# Nanobody substitutions against the NAS-36 CUB domain

The target is the CUB domain of zinc metalloproteinase nas-36 from Caenorhabditis elegans.

Target sequence: CGGIIKLTEEWKEIESPNYPDPGYEADQKCSWLLKAEKGKRVEIEFIEDFSFLCTSTCVDFVELKISDDLRNTGFRFCCYDKPEISFVSQTDTAIIIFRSQLSTDIGFKIQAKST

Starting nanobody, numbered sequentially rather than by an antibody scheme: QVQLVETGGGLVQPGGSLRLSCTASGFTFSDHLMRWVRQAPGKGLEWLSGIGTIGNGATYADSVKGRFTISRDNAKNTLYLQMNSLQPDDTAVYFCAARVGGSDYVIDDYGRFWYWGQGTQVTVSS

Structure prediction before any mutation:
Amino acid sequence: CGGIIKLTEEWKEIESPNYPDPGYEADQKCSWLLKAEKGKRVEIEFIEDFSFLCTSTCVDFVELKISDDLRNTGFRFCCYDKPEISFVSQTDTAIIIFRSQLSTDIGFKIQAKST
Amino acid sequence: QVQLVETGGGLVQPGGSLRLSCTASGFTFSDHLMRWVRQAPGKGLEWLSGIGTIGNGATYADSVKGRFTISRDNAKNTLYLQMNSLQPDDTAVYFCAARVGGSDYVIDDYGRFWYWGQGTQVTVSS
């Protein structure tokens, strides 16, 4: 899982391991580098089913790194409520990080494009 | 009251086909992930296939990939398993199960458990 994805203006789907059933397993990591077309940005939306182990510190999570400095911690999501807004990166590059430590659950699916 | 009822099992010769149905009542079917699981005589439970709430994301165990097809009809509250090229090793009790998908609804801890049907017997014998 993970890797470098060169985006076009068409939606590209990215999902957690074994999505949606049997779902992700404990102790998994995936990293995606999303690259938009020259002069464009990465647009990301969560779609379909979404569920992670619900903890206050998001031990199991998906993280969107969309700022101009990708060294910073991005937006982390866990628990049961799927983010319902569109996310647009500040540059032509975004990083999606998936990490599971303790549990198994559905995970996530996103669609992304160059916009 | 939650209820899942499997039908369509029976006796079939090797190489034959069967279509299982799982009819749901007592909950909002379209809000739930569905899966098929089987238990062969003297064996543990084996996950076979799963499908997302809207019929998306069909997944299969390697043992049935290419031979079995999961589908659902949310208008009829029914899950299906088309089983082709059946072999004696496919002899088992087949169960369907449901769990909340979590997309647009706040789930309490009890809503995250799998609800199970009673099972239907499939016997593949020459």

All structures and binding changes described here are computed predictions, and none has been checked by measurement.

## Step 1: Arg99→Met and Val100→Ser

In the binder's CDR3, Arg99 forms a salt bridge with target Asp105, hydrogen-bonds to target Ser51 and rests against target Ile106. Neighbouring Val100 makes no lasting contact. Where does the variant with Arg99→Met and Val100→Ser stand relative to the starting sequence?

Prediction: Behind it, with no reliable binding pose. Methionine cannot replace the charge pairing, a plausible cause, although the two substitutions are not separated.

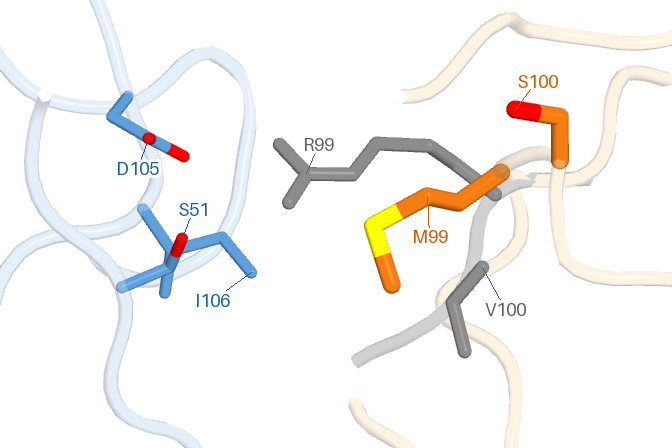
Arg99→Met and Val100→Ser, with old side chains in gray, new ones in orange, and target Ser51, Asp105 and Ile106 in blue. The close-ups each come from a single predicted structure, whose polar contacts are dashed; only those that persist from model to model count as bonds in the text.

## Step 2: Gly50→Ser

Gly50 in CDR2 grazes target Asp21. Does the Gly50→Ser variant retain less affinity than the parent sequence?

Prediction: Yes, it retains less, and glycine stays. No convincing complex emerges, perhaps because even a small side chain is crowded here.

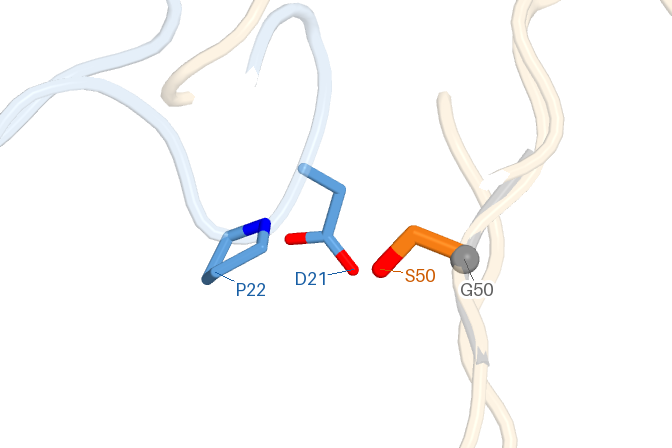
Gly50→Ser with target Asp21 and Pro22.

## Step 3: Gly102→Lys and Val106→Tyr

In CDR3, Gly102 lightly brushes target Tyr80, while Val106 has no consistent partner. Could Gly102→Lys with Val106→Tyr weaken the interaction?

Prediction: Unlikely; the pair should strengthen it, and this variant becomes the parent sequence. Binder Lys102 lies against target Tyr80 and forms a salt bridge with target Asp81, and binder Ile107 also meets that tyrosine. Lysine's long, positively tipped chain suits an aromatic ring beside an acid. Binder Tyr106 makes no lasting contact, though an indirect contribution is possible.

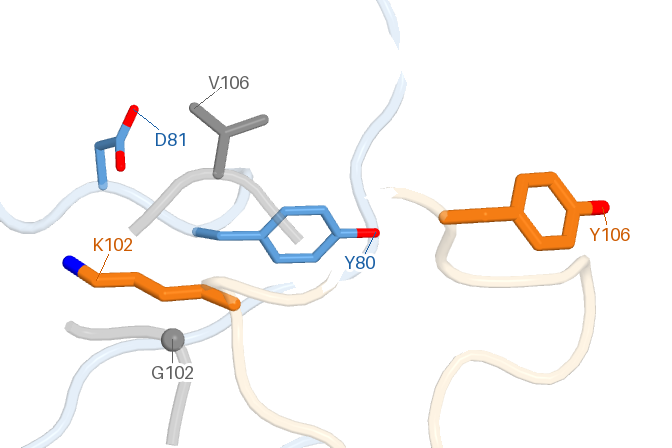
Gly102→Lys and Val106→Tyr with target Tyr80 and Asp81.

## Step 4: Thr59→His

Thr59 in CDR2 sits against target Asp21 and hydrogen-bonds to its backbone. True or false: the Thr59→His variant binds less tightly than the parent sequence?

Prediction: True, far less tightly, and the parent sequence stands. The variant has no dependable pose. With these particular neighbours, the larger ring may give up threonine's hydrogen bond without finding a replacement.

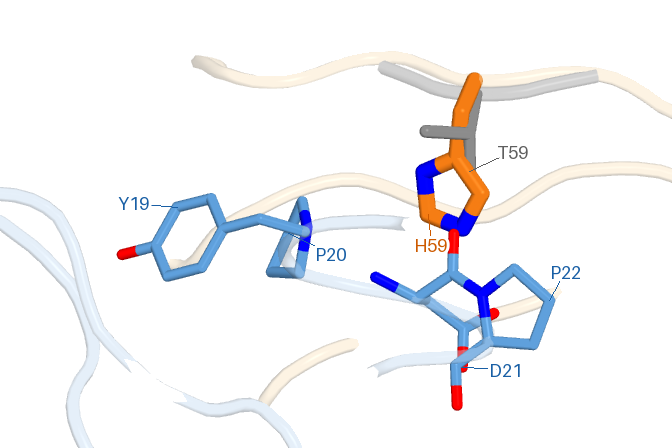
Thr59→His with target Tyr19, Pro20, Asp21 and Pro22.

## Step 5: Gly57→Thr, Thr59→His and Tyr106→Val

In CDR2, Gly57 just reaches target Pro20, and Thr59 holds the backbone of target Asp21. Tyr106 in CDR3 has no regular contact. Which direction does affinity move with Gly57→Thr, Thr59→His and Tyr106→Val?

Prediction: Sharply upward, and all three are carried forward. Binder Thr57 nestles against target Tyr19 and Pro20 and hydrogen-bonds to target Glu48 and Lys109. Binder His59 hydrogen-bonds to target Asn18 and lies against both it and target Asp21, while the restored Val106 skims target Tyr80.

Elsewhere, binder Arg35 and Ile54 gain packing against target Asp21 and Glu48, respectively. Binder Asn56 loses its hydrogen bond to target Glu48, and binder Lys102 loses its salt bridge.

Threonine offers a methyl group for rings and a hydroxyl for charged partners, which probably suits this mixed patch. Since His59 alone is unfavorable, its value appears to depend on the accompanying substitutions.

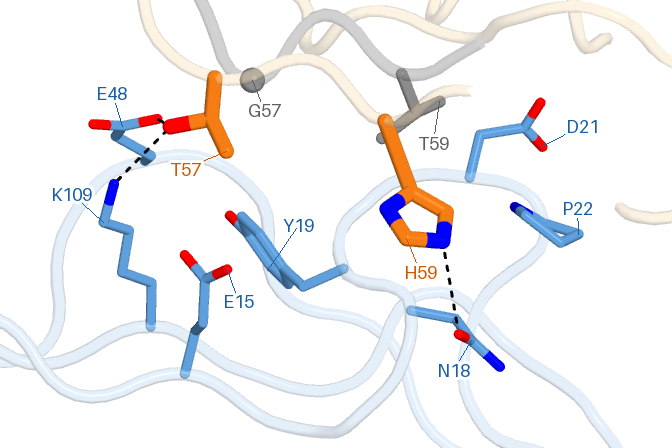
Thr59→His and Gly57→Thr with target residues including Asn18, Tyr19, Asp21, Glu48 and Lys109.

## Step 6: Arg99→Leu

Binder Arg99 pairs with target Asp105 and leans on target Ile106. Does Arg99→Leu help or hurt?

Prediction: It hurts greatly, leaving no reliable pose, so arginine stays. Leucine is shorter and uncharged, which suggests that hydrophobic packing cannot stand in for arginine's reach and salt bridge.

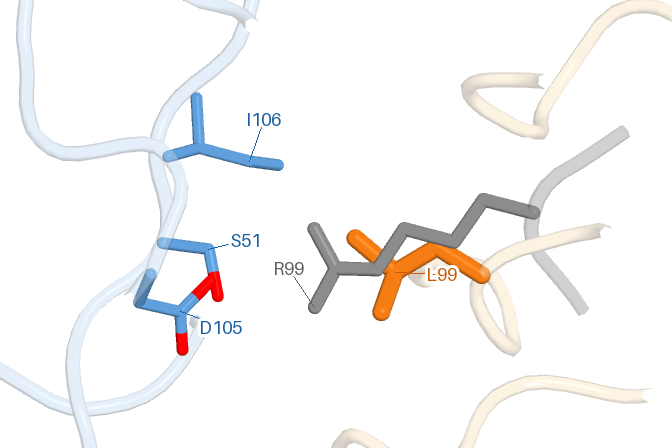
Arg99→Leu with target Ser51, Asp105 and Ile106.

## Step 7: Thr53→Val and His59→Thr

Thr53 in CDR2 sits against target Asp49, hydrogen-bonding to it through both backbone and side chain. Binder His59 contacts target Asn18 and Asp21. Where does the variant with Thr53→Val and His59→Thr stand relative to the parent sequence?

Prediction: Far behind, and neither is kept. The pose shifts. Binder Val53 preserves the packing and backbone bond but has no hydroxyl for the second bond. Binder Thr59 bonds to the backbone of target Asp21 instead of to target Asn18, and binder Arg35 loses its packing against that aspartate. Losses at either substituted position could account for the drop.

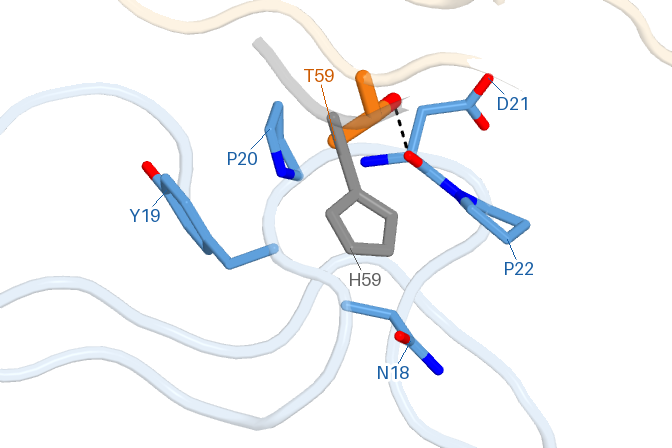
His59→Thr with target Asn18 through Pro22.

## Step 8: Thr53→His

Binder Thr53 holds target Asp49 through close packing and hydrogen bonds. Does the Thr53→His variant retain less affinity than the parent sequence?

Prediction: Yes, much less, and threonine remains. No bound arrangement is convincing. A histidine ring is probably too bulky to reproduce the fit of a small hydroxyl beside the carboxylate.

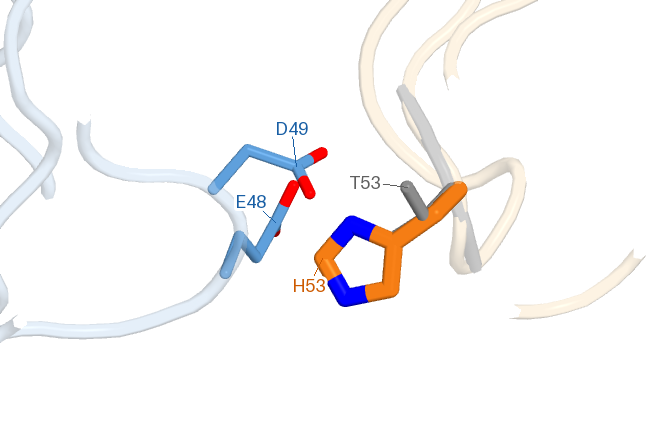
Thr53→His with target Glu48 and Asp49.

## Step 9: Ile51→Trp, Gly52→Arg and Ile107→Val

In CDR2, Ile51 grazes target Pro20, and Gly52 grazes target Pro20 and Asp49. Ile107 in CDR3 now rests on target Cys54. Could Ile51→Trp, Gly52→Arg and Ile107→Val weaken the interaction?

Prediction: Yes, they likely weaken it severely, and all are set aside. The binder cannot be placed with confidence. Two large side chains may crowd CDR2, but the individual effects are unresolved.

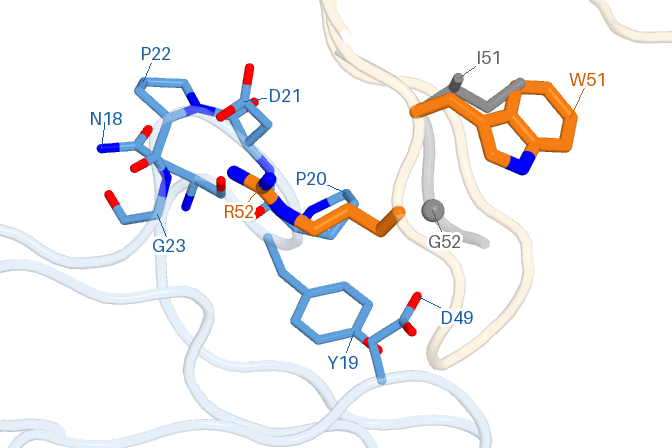
Gly52→Arg and Ile51→Trp with target Asn18 through Gly23 and Asp49.

## Step 10: Trp114→Ser

Trp114 in CDR3 makes only glancing contact with target Asp21. True or false: the Trp114→Ser variant binds less tightly than the parent sequence?

Prediction: False; it binds more tightly and becomes the parent sequence. Serine itself has no lasting contact. However, binder Lys102 settles against target Tyr80, and binder Arg112 gains hydrogen bonds to the backbone and side chain of target Thr104. Removing the bulky ring may let CDR3 seat itself better.

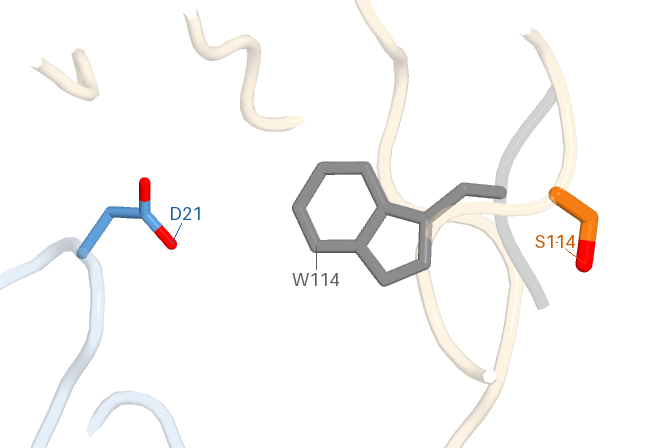
Trp114→Ser with target Asp21.

## Step 11: Arg35→Leu, Ile54→Phe and Arg99→His

Arg35 in CDR1 forms a salt bridge with target Asp21, Ile54 in CDR2 lies against target Glu48, and Arg99 in CDR3 engages target Asp105 and Ile106. Which direction does affinity move with Arg35→Leu, Ile54→Phe and Arg99→His?

Prediction: Steeply downward, with no trustworthy pose, so the parent sequence stands. Removing the positive partners of both aspartates is a likely cause, though the phenylalanine may contribute.

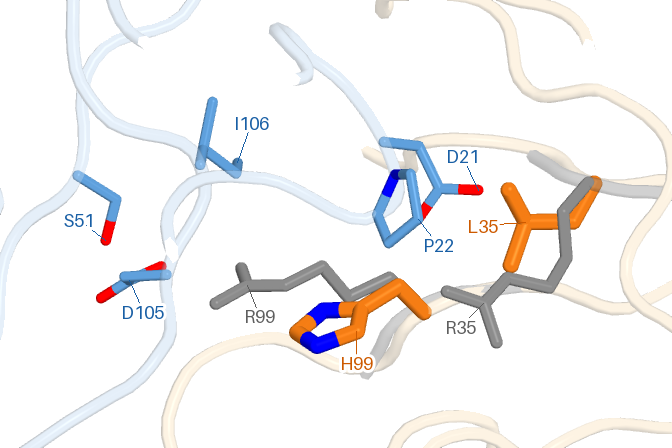
Arg99→His and Arg35→Leu with target Asp21, Pro22, Ser51, Asp105 and Ile106.

## Step 12: Lys102→Pro and Ser103→Tyr

In CDR3, Lys102 rests on target Tyr80, and the binder's Ser103 skims the target's Ser103, Thr104 and Asp105. Does Lys102→Pro with Ser103→Tyr help or hurt?

Prediction: Neither; binding is about the same, and the parent sequence is retained. Both new rings press against target Tyr80, but binder Arg112 loses its hydrogen bonds to target Thr104. The gain and loss may cancel.

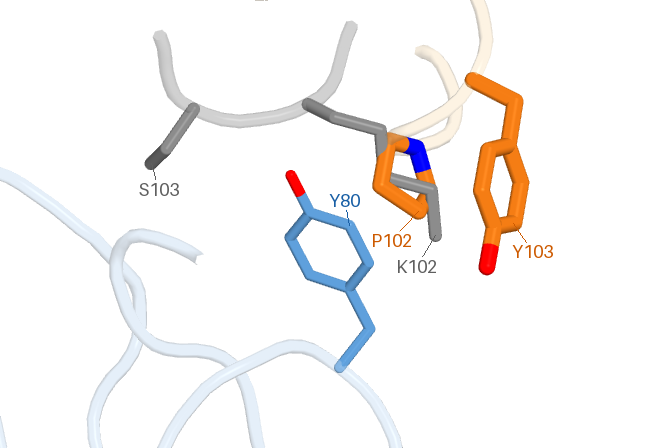
Ser103→Tyr and Lys102→Pro with target Tyr80.

## Step 13: His59→Thr and Arg99→Leu

Binder His59 contacts target Asn18 and Asp21, while binder Arg99 contacts target Asp105 and Ile106. Where does the variant with His59→Thr and Arg99→Leu stand relative to the parent sequence?

Prediction: Far behind, without a credible pose, and it is dropped. Arg99→Leu is very costly alone in step 6 and could explain this result, so little can be inferred about position 59.

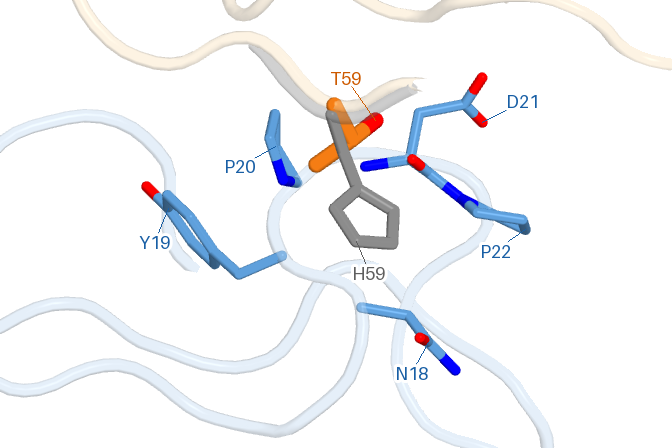
His59→Thr with target Asn18 through Pro22.

## Step 14: Leu33→His, Gly52→Tyr and Arg112→Thr

Leu33 in CDR1 fits against target Pro20, Asp21 and Ile106. Binder Gly52 brushes target Pro20 and Asp49, and binder Arg112 hydrogen-bonds to target Thr104. Does the variant with Leu33→His, Gly52→Tyr and Arg112→Thr retain less affinity?

Prediction: Yes, far less, and none is adopted. No well-defined complex forms. A more polar residue at a hydrophobic contact, added bulk in CDR2 and lost reach in CDR3 could each contribute.

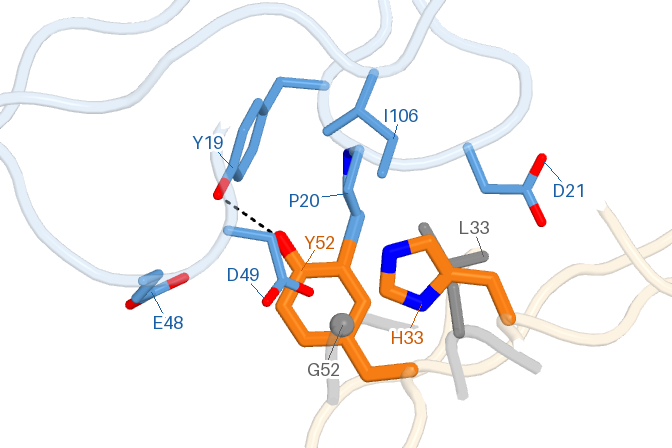
Leu33→His and Gly52→Tyr with target residues including Pro20, Asp21, Asp49 and Ile106.

## Step 15: Thr53→His and Thr57→Trp

Binder Thr53 bonds to target Asp49, while binder Thr57 touches target Tyr19 and Pro20 and bonds to target Glu48 and Lys109. Could Thr53→His with Thr57→Trp weaken the interaction?

Prediction: Yes, likely by a large margin, so both threonines stay. The pose is uncertain, plausibly because rings replace compact hydrogen-bonding groups. Thr53→His is already damaging alone, leaving tryptophan's share unknown.

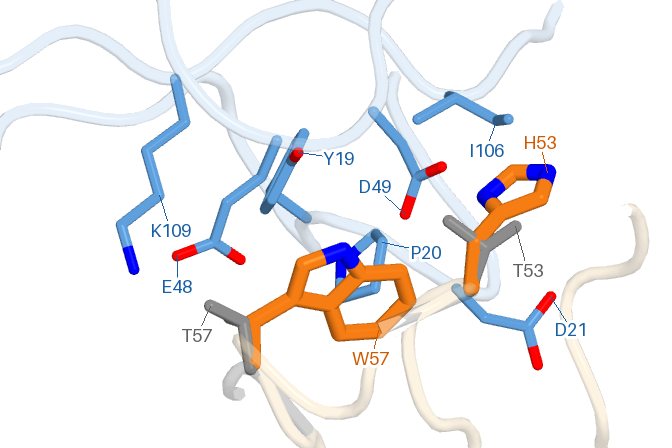
Thr57→Trp and Thr53→His with target residues including Tyr19, Pro20, Glu48, Asp49 and Lys109.

## Step 16: Arg112→Ser

Arg112 in CDR3 hydrogen-bonds to the backbone and side chain of target Thr104. True or false: the Arg112→Ser variant binds less tightly than the parent sequence?

Prediction: True, and arginine is kept. Serine makes no sustained contact. Binder Arg99 also leaves target Asp105 and Ile106, instead pairing with target Asp21 and bonding to the backbone of target Pro22. Arg112 may therefore help organize the loop as well as grip the target.

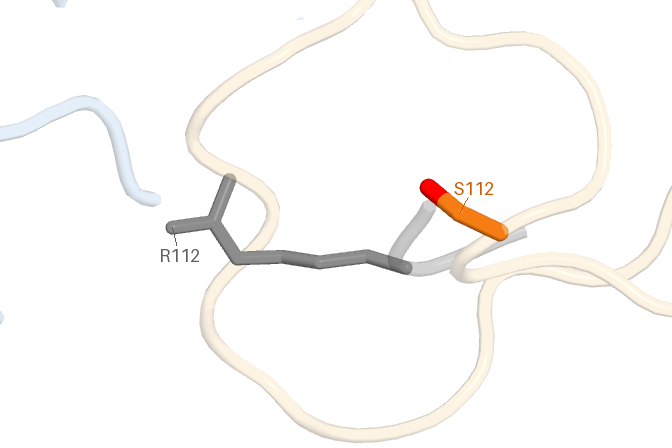
Arg112→Ser, with no target residue near enough to be drawn.

## Step 17: Arg35→Tyr and His59→Tyr

Binder Arg35 forms a salt bridge with target Asp21. Binder His59 lies against the same aspartate and bonds to target Asn18. Which direction does affinity move with Arg35→Tyr and His59→Tyr?

Prediction: Strongly downward, with no reliable pose, and the parent sequence stands. The two tyrosines remove a positive charge and may crowd the aspartate, although their effects cannot be separated.

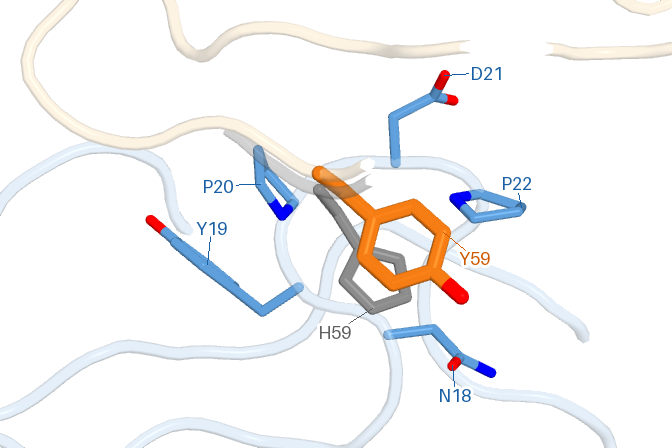
His59→Tyr with target Asn18 through Pro22.

## Which design ranks highest?

The design from step 10 is predicted to bind far better than the starting sequence. It carries Gly57→Thr, Thr59→His, Gly102→Lys and Trp114→Ser, and its interface is modelled with confidence.

Final sequence: QVQLVETGGGLVQPGGSLRLSCTASGFTFSDHLMRWVRQAPGKGLEWLSGIGTIGNTAHYADSVKGRFTISRDNAKNTLYLQMNSLQPDDTAVYFCAARVGKSDYVIDDYGRFSYWGQGTQVTVSS

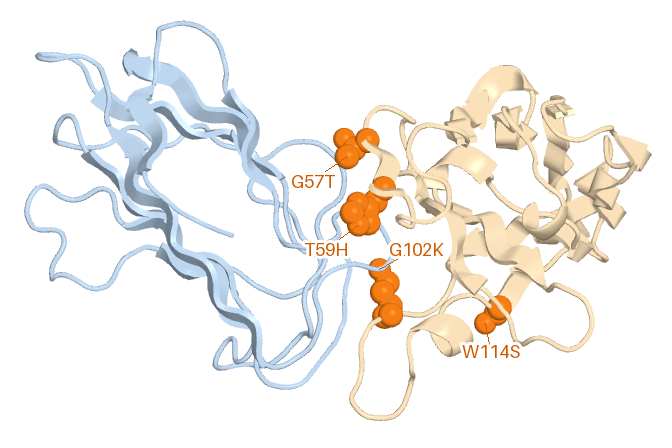
The whole final complex, with the target in pale blue, the binder in pale orange and side chains that differ from the start as orange spheres.

## What does this target want from a binder?

The predictions favor long, positive side chains facing this acidic surface. Binder Arg35 pairs with target Asp21, binder Arg99 pairs with target Asp105, and binder Arg112 hydrogen-bonds to target Thr104. Single substitutions support the last two, while the evidence for Arg35 comes from combinations. So does that for hydrophobic binder Leu33, which fits against target Pro20 and Ile106. Framework Trp47 contacts target Asp21 and Pro22 but is never varied.

In CDR2, the predictions favor compact hydroxyl-bearing residues: Thr53 beside target Asp49, and Thr57 among target Tyr19, Pro20, Glu48 and Lys109. Binder His59 reaches target Asn18, but is favored only in designs that also carry Thr57 and Val106.

In CDR3, they favor a side chain at position 102 that can lie against target Tyr80, and serine over tryptophan at 114. They argue against removing the interface arginines, enlarging binder Gly50 or Thr53 and, less conclusively, adding bulk at binder positions 51, 52 and 57.